The starting design is a 78-residue helical minibinder, rich in glutamate and lysine, that cannot be placed with confidence on its target, a SnoaL-like protein from Actinomycetes. All structures and binding outcomes here are computational predictions, not measurements.

Target sequence: MTSTVADLMRRNLLDVFNETDPDRRAAAIAEVYAEDVVWHEADRLIHGSQELAARAAELRATTADWTFRPAGPVSALDDLGHLAFAFGPADQPNLSTGMDIARCKDGVIVELYTFVNAPS

Starting binder sequence: SEEEEEKEEKKVLQYFLEIIKKILKLKRQIKSGEVKDPKEIEKHKKEIMKFTQKAKSKKSPKYHEDFDELHFFANEVN

A model of the two together, with the target as the first chain:
Amino acid sequence: MTSTVADLMRRNLLDVFNETDPDRRAAAIAEVYAEDVVWHEADRLIHGSQELAARAAELRATTADWTFRPAGPVSALDDLGHLAFAFGPADQPNLSTGMDIARCKDGVIVELYTFVNAPS
Amino acid sequence: SEEEEEKEEKKVLQYFLEIIKKILKLKRQIKSGEVKDPKEIEKHKKEIMKFTQKAKSKKSPKYHEDFDELHFFANEVN
Repeated sequence: MTSTVADLMRRNLLDVFNETDPDRRAAAIAEVYAEDVVWHEADRLIHGSQELAARAAELRATTADWTFRPAGPVSALDDLGHLAFAFGPADQPNLSTGMDIARCKDGVIVELYTFVNAPS
Repeated sequence: SEEEEEKEEKKVLQYFLEIIKKILKLKRQIKSGEVKDPKEIEKHKKEIMKFTQKAKSKKSPKYHEDFDELHFFANEVN
């Protein structure tokens, strides 16, 4: 069964970057991204799902009690998806906000763009 | 109509991707040293911000916060 663009946007946020268990996260990464995905995050350019997995693990280690939450609906049309999010600890869930934009192909994300704002 | 809303949403997502590609291209050019002059950097930032505001003005208010966020991102390039 091929994942929709909307499913991929949700899984990227919740099943990968929110997932604290390394085995479940690795399984989700294999299903959500192309092996050669290109991920643009701030000033980083991350090539491939293995580098993405390493960055996700680093994020979990440094912000372990923070969670990503959707901050609006997924916008999914043709091969493009958009999902705004909040990122923060339980007592300040909107401490950071941002958005993901992705291009998808054949049921996986092939290009991912992530922007995170400072708290206003 | 529903068909008109879907066409607008498709164009909005295409604008978002285009704006992001412009922002990331500029950031890479600065990092590589291809663009170094602060006045040239500011000119490129303003061109992206102007494009973003022009795209925003063509779309319904429900997309405006997202365009404003992209406008903010463009302004933060250094």

Each design makes one substitution in the best binder so far, the incumbent, and is compared with it.

## Design 1: p.Lys31Arg

The p.Lys31Arg change seems to do nothing for predicted binding. Arginine keeps the positive charge at this position in binder helix 1. Neither version settles convincingly on the target, so there are no reliable contacts to compare, and the starting design remains the incumbent.

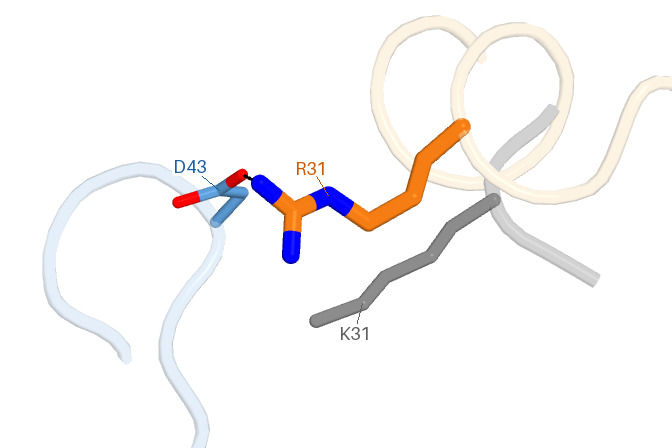
The p.Lys31Arg substitution, with the old side chain in gray, the new one in orange and target Asp43 in blue. Each close-up shows one of several predicted models, with close polar atoms joined by dashes; a bond that most other predictions lack is treated as absent in the text.

## Design 2: p.Ile20Ala

The p.Ile20Ala substitution greatly boosts predicted affinity for the target. The binder now has a credible placement, with Ala20 of helix 1 resting against target Tyr113 and Phe115. Isoleucine branches right beside the backbone, and that shape may keep the helix from seating against these rings. Alanine also favors helix formation. Both explanations are inferences, since the earlier placement is uncertain. Ala20 is carried forward.

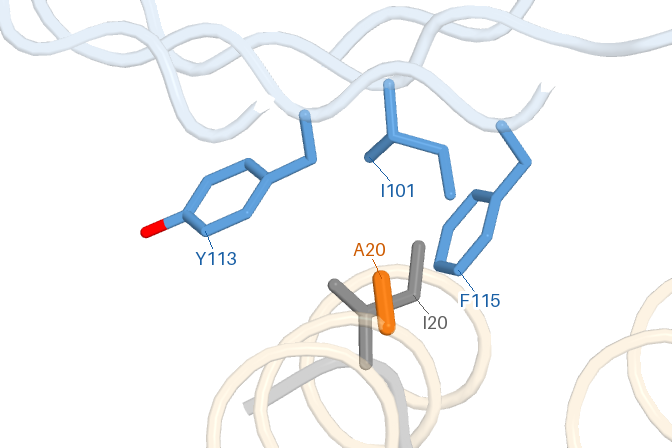
The p.Ile20Ala substitution beside target Ile101, Tyr113 and Phe115.

## Design 3: p.Phe16Glu

For p.Phe16Glu, the computed call is far worse. Binder Phe16, in helix 1, lies against target His82 and Ile101, whereas glutamate only grazes them. Binder Glu69 also loses its contact with target Gly98. The likely cost is lost packing, together with a charge placed where it is hard to keep hydrated. Phe16 stays.

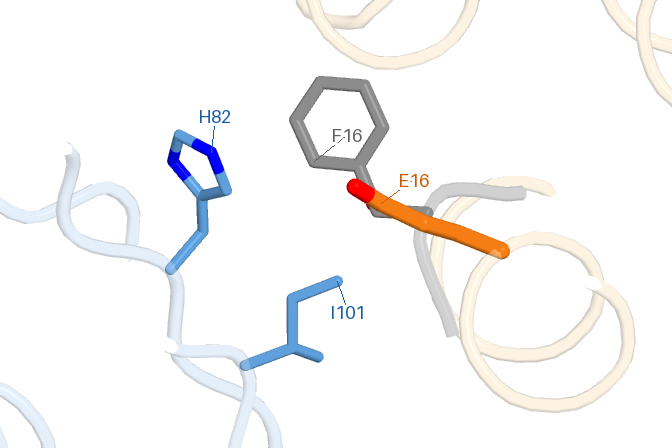
The p.Phe16Glu substitution with target His82 and Ile101.

## Design 4: p.Ile23Phe

The p.Ile23Phe change seems to hurt predicted binding badly. Either side chain at this helix 1 position meets target Phe115, but the surroundings change. Binder Leu24 comes away from target Ala42 and Phe115, while binder Glu69 trades contact with target Gly98 for a hydrogen bond to target Asn117. The larger ring probably disturbs the neighboring packing by more than that bond can repay. Ile23 is retained.

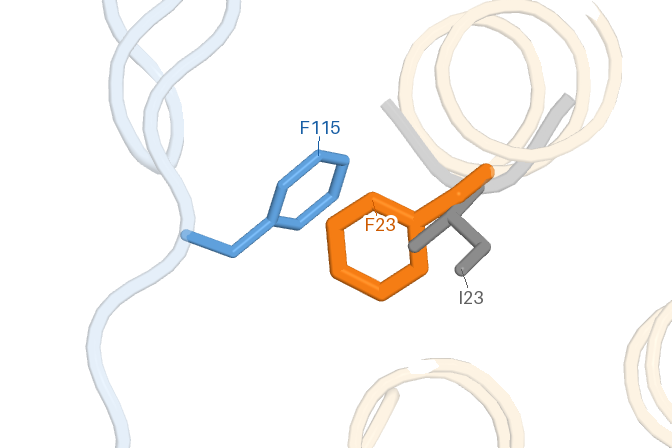
The p.Ile23Phe substitution next to target Phe115.

## Design 5: p.Glu9Leu

The p.Glu9Leu substitution raises the expected affinity. Binder Glu9, early in helix 1, forms a hydrogen bond to the backbone of target Ala76. Leucine gives that up and nestles against target Leu77. An interface hydrogen bond must compete with water and can be worth little, so covering a nonpolar side chain is plausibly the better bargain. Leu9 joins Ala20 in the incumbent.

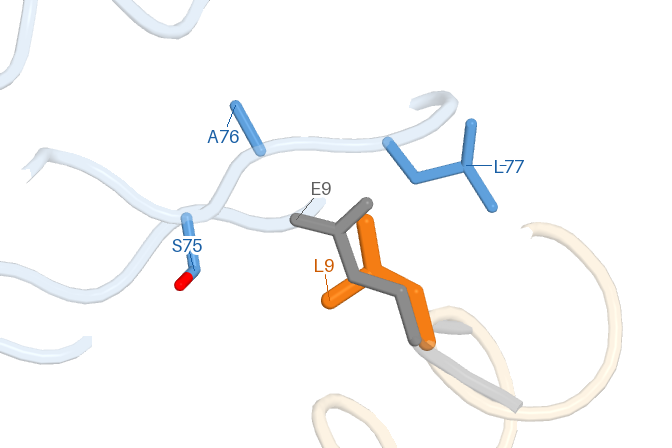
The p.Glu9Leu substitution alongside target Ser75, Ala76 and Leu77.

## Design 6: p.Ala20Met

For p.Ala20Met, the prediction is no real difference. Binder Ala20 contacts target Tyr113 and Phe115, while methionine reaches target Met99, Ile101 and Phe115. Binder Asp66 and Phe73 gain contact with target Met99, but binder Phe16, Leu70 and Phe73 lose target Ile101, Phe115 and Val116, respectively.

These gains and losses appear to cancel, and Ala20 stays. Because a long, flexible side chain is tolerated, isoleucine's drawback here is more likely its branching than its size.

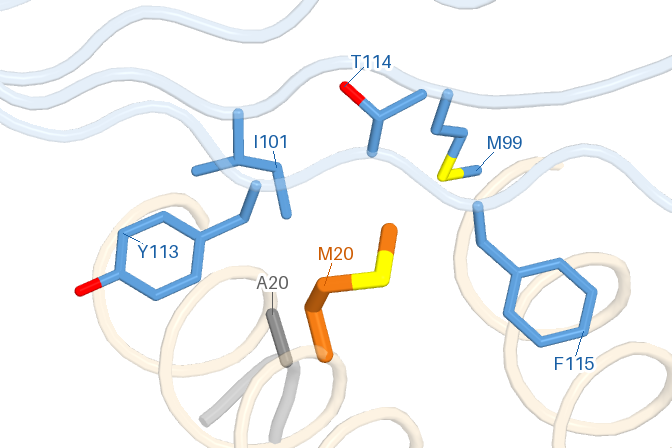
The p.Ala20Met substitution among target Met99, Ile101, Tyr113, Thr114 and Phe115.

## Design 7: p.Glu6Arg

The p.Glu6Arg change seems to leave modelled binding where it is. Near the start of helix 1, binder Glu6 only brushes target Leu77, and arginine lies more fully against it. Neither the closer contact nor the reversed charge brings a clear benefit, which suggests a peripheral position. The incumbent keeps Glu6.

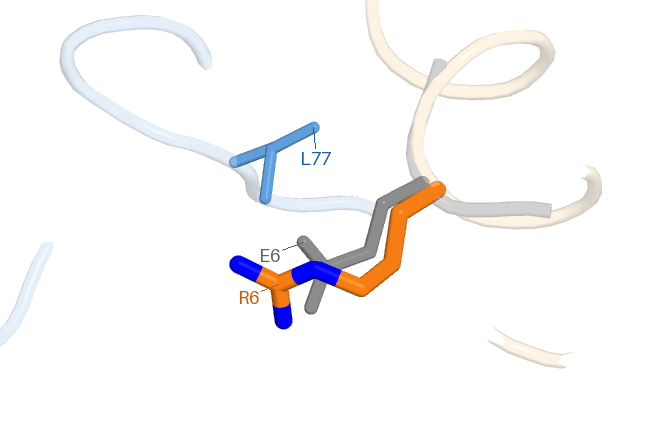
The p.Glu6Arg substitution near target Leu77.

## Design 8: p.Leu24Tyr

The p.Leu24Tyr substitution boosts computed affinity. Binder Leu24, in helix 1, touches target His40, Ala42, Tyr113 and Phe115. Tyrosine fits against target His40, Glu41, Tyr113 and Phe115, and forms hydrogen bonds to the backbone of target Ala42 and Thr114.

Elsewhere, binder Lys27 gains a hydrogen bond to the backbone of target Ala42, and binder Leu70 reaches target Ile101. Binder Lys31 exchanges its packing and salt bridge with target Asp43 for a hydrogen bond to that residue's backbone. A broad ring may suit this aromatic patch, although this design alone cannot separate the ring's effect from the hydroxyl's. Tyr24 is carried forward.

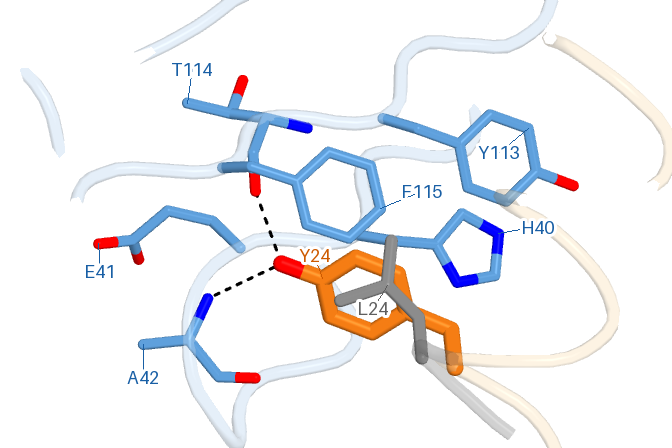
The p.Leu24Tyr substitution among target His40, Glu41, Ala42, Tyr113, Thr114 and Phe115.

## Design 9: p.Asp66His

For p.Asp66His, the computed call is no difference. Binder Asp66, in helix 3, leans on target His82, and histidine does the same. Replacing the carboxylate with a ring brings no new partner, and the result suggests that a negative charge is not essential here. Asp66 remains.

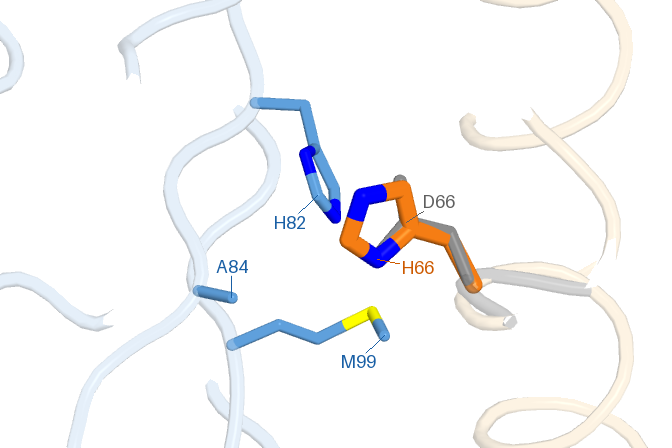
The p.Asp66His substitution with target His82, Ala84 and Met99.

## Design 10: p.Asp66Asn

The p.Asp66Asn change seems to have little effect on predicted binding. Asparagine resembles aspartate in shape but is neutral, making this a cleaner test of charge. Contact with target His82 persists, and binder Leu13 picks up target Gly81 without evident benefit. The position appears to accept several polar side chains, and the incumbent is unchanged.

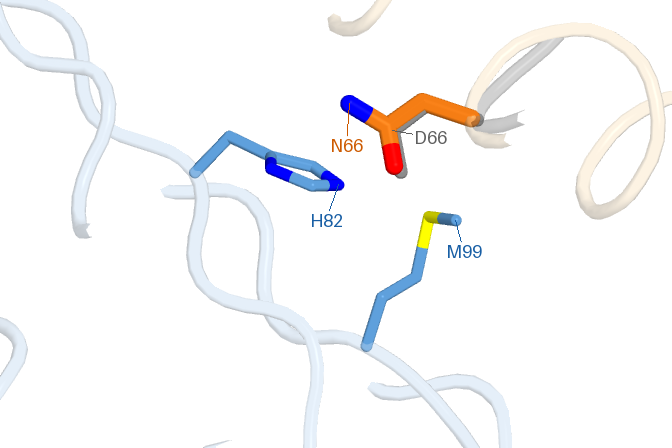
The p.Asp66Asn substitution beside target His82 and Met99.

## Design 11: p.Tyr24Phe

The p.Tyr24Phe substitution spares predicted affinity. Phenylalanine keeps the packing against target His40, Glu41, Tyr113 and Phe115, but the hydrogen bonds to the target backbone at Ala42 and Thr114 disappear. Binder Leu70 also loses touch with target Ile101.

Since removing the hydroxyl costs so little, tyrosine's advantage over leucine probably comes mainly from its ring. Tyr24 stays in the incumbent.

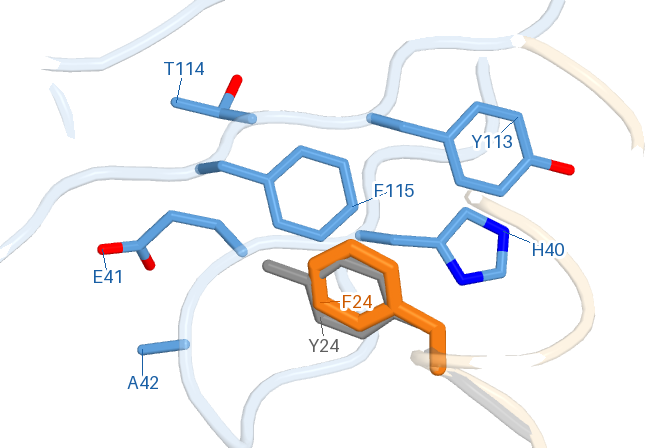
The p.Tyr24Phe substitution among target His40, Glu41, Ala42, Tyr113, Thr114 and Phe115.

## Design 12: p.Glu69Val

For p.Glu69Val, the modelled outcome is a tie. Both side chains at this helix 3 position rest on target Met99, and with valine present binder Asp66 touches that methionine too. Glutamate's methylene groups may already provide the nonpolar contact that is useful here, leaving valine little to add. Glu69 is kept.

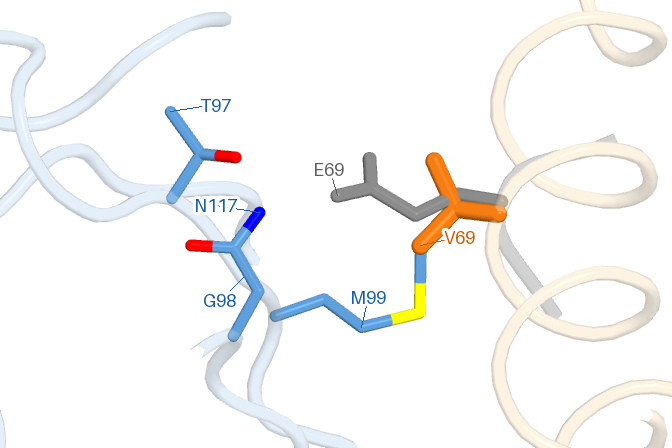
The p.Glu69Val substitution near target Thr97, Gly98, Met99 and Asn117.

## Design 13: p.Lys27Arg

The p.Lys27Arg change seems neither to help nor to hurt computed binding. Like the lysine it replaces in helix 1, arginine forms a hydrogen bond to the backbone of target Ala42. It also reaches target Phe115, and binder Lys31 regains its salt bridge with target Asp43. The contacts do not explain why these additions bring no gain. Lys27 stays.

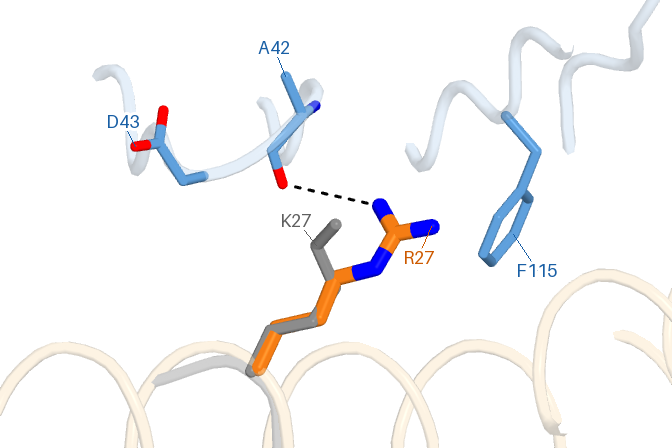
The p.Lys27Arg substitution with target Ala42, Asp43 and Phe115.

## Design 14: p.Phe16Leu

The p.Phe16Leu substitution leaves the expected affinity intact. Leucine maintains contact with target His82 but, unlike phenylalanine, falls short of target Ile101. Set beside the large predicted loss with glutamate, this suggests that binder position 16 needs nonpolar character more than an aromatic ring. The incumbent retains Phe16.

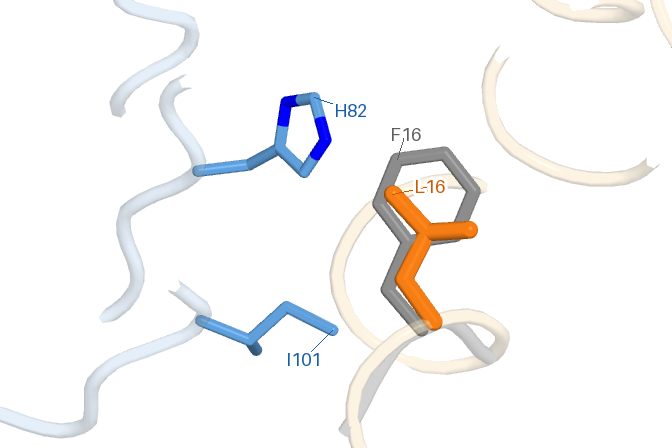
The p.Phe16Leu substitution next to target His82 and Ile101.

## Design 15: p.His64Asp

For p.His64Asp, the computed call is no difference. Neither histidine nor aspartate at this helix 3 position makes a lasting contact with the target. The added negative charge presumably lies too far from the interface to matter, and His64 remains.

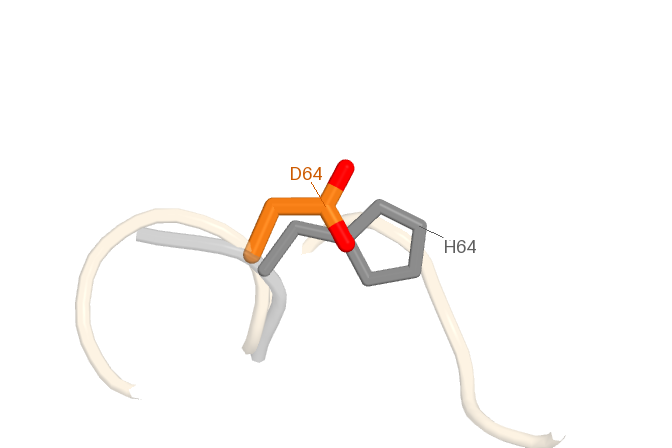
The p.His64Asp substitution, with no target residue near enough to be drawn.

## Design 16: p.Gln14Lys

The p.Gln14Lys change seems to do nothing for predicted affinity. Glutamine and lysine at this helix 1 position both just skim target Leu80, although binder Leu13 gains contact with target Gly81. Either long, polar side chain probably stays mostly in water, where the exchange would matter little. Gln14 is kept.

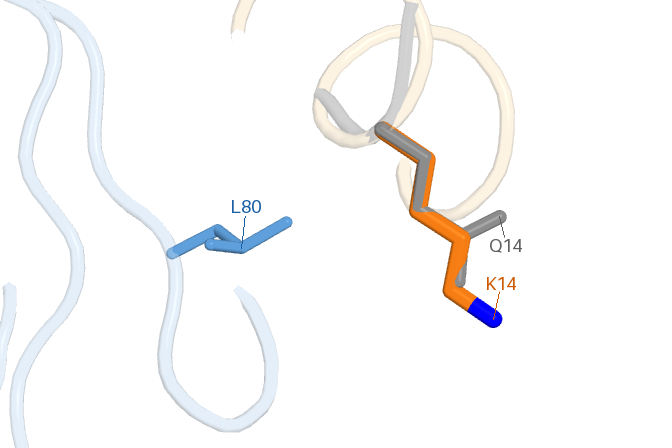
The p.Gln14Lys substitution near target Leu80.

## Design 17: p.Leu70Phe

The p.Leu70Phe substitution spares modelled affinity. Binder Leu70, in helix 3, sits against target Met99, Ile101 and Phe115. Phenylalanine holds on to target Met99 and Phe115 but loses Ile101, while binder Phe73 gains target Met99. This nonpolar patch appears to accommodate the ring by redistributing its contacts, and Leu70 stays.

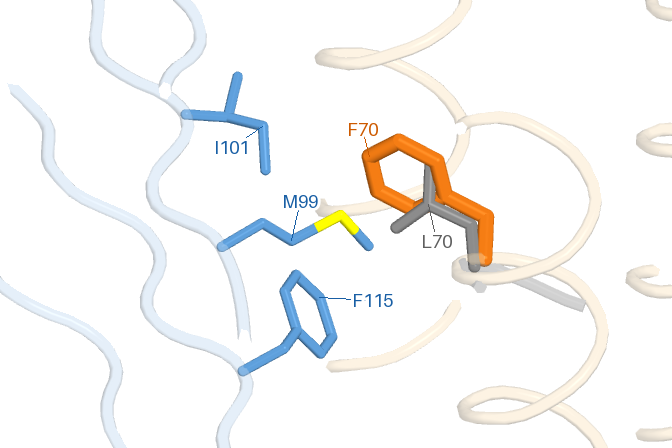
The p.Leu70Phe substitution beside target Met99, Ile101 and Phe115.

## The overall best design and what the target wants

The best design carries p.Glu9Leu, p.Ile20Ala and p.Leu24Tyr. It is predicted to bind far better than the starting design, and its interface is modelled with confidence.

Final binder sequence: SEEEEEKELKKVLQYFLEIAKKIYKLKRQIKSGEVKDPKEIEKHKKEIMKFTQKAKSKKSPKYHEDFDELHFFANEVN

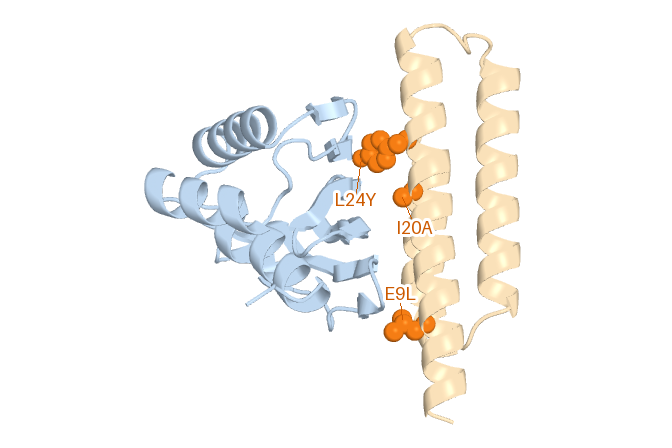
The whole final complex, with the target in pale blue, the binder in pale orange and the side chains that differ from the start as orange spheres.

The predictions favor a binder that covers the target's strands with well-fitted nonpolar side chains, mostly from helix 1. At one end, binder Leu9 and Leu13 meet the patch around target Leu77, with leucine preferred to glutamate at position 9. In the middle, binder Phe16 and Leu17 share target Ile101, and position 16 accepts either phenylalanine or leucine. Farther along, binder Ala20, Ile23 and Tyr24 gather around target Phe115. Position 20 does best with an unbranched side chain, alanine or methionine, position 23 with isoleucine over phenylalanine, and position 24 with an aromatic ring, whose hydroxyl is optional.

Helix 3 adds a more forgiving surface. Binder Asp66, Glu69 and Leu70 together cover target His82, Met99, Ile101 and Phe115, and tolerate the replacements tried. Binder Phe72 and Phe73 extend the interface to target Asn117. Polar links from helix 1 complete it: binder Lys10 pairs with target Asp78, and binder Lys27, Arg28 and Lys31 form hydrogen bonds along the target stretch from His40 to Asp43. For positions never varied, importance can only be inferred from contacts.

The predictions argue against glutamate at binder position 16, isoleucine at 20 and a bulky ring at 23. They give little reward for simply adding peripheral contacts, and favor side chains whose shape and nonpolar surface let helix 1 sit snugly against the target.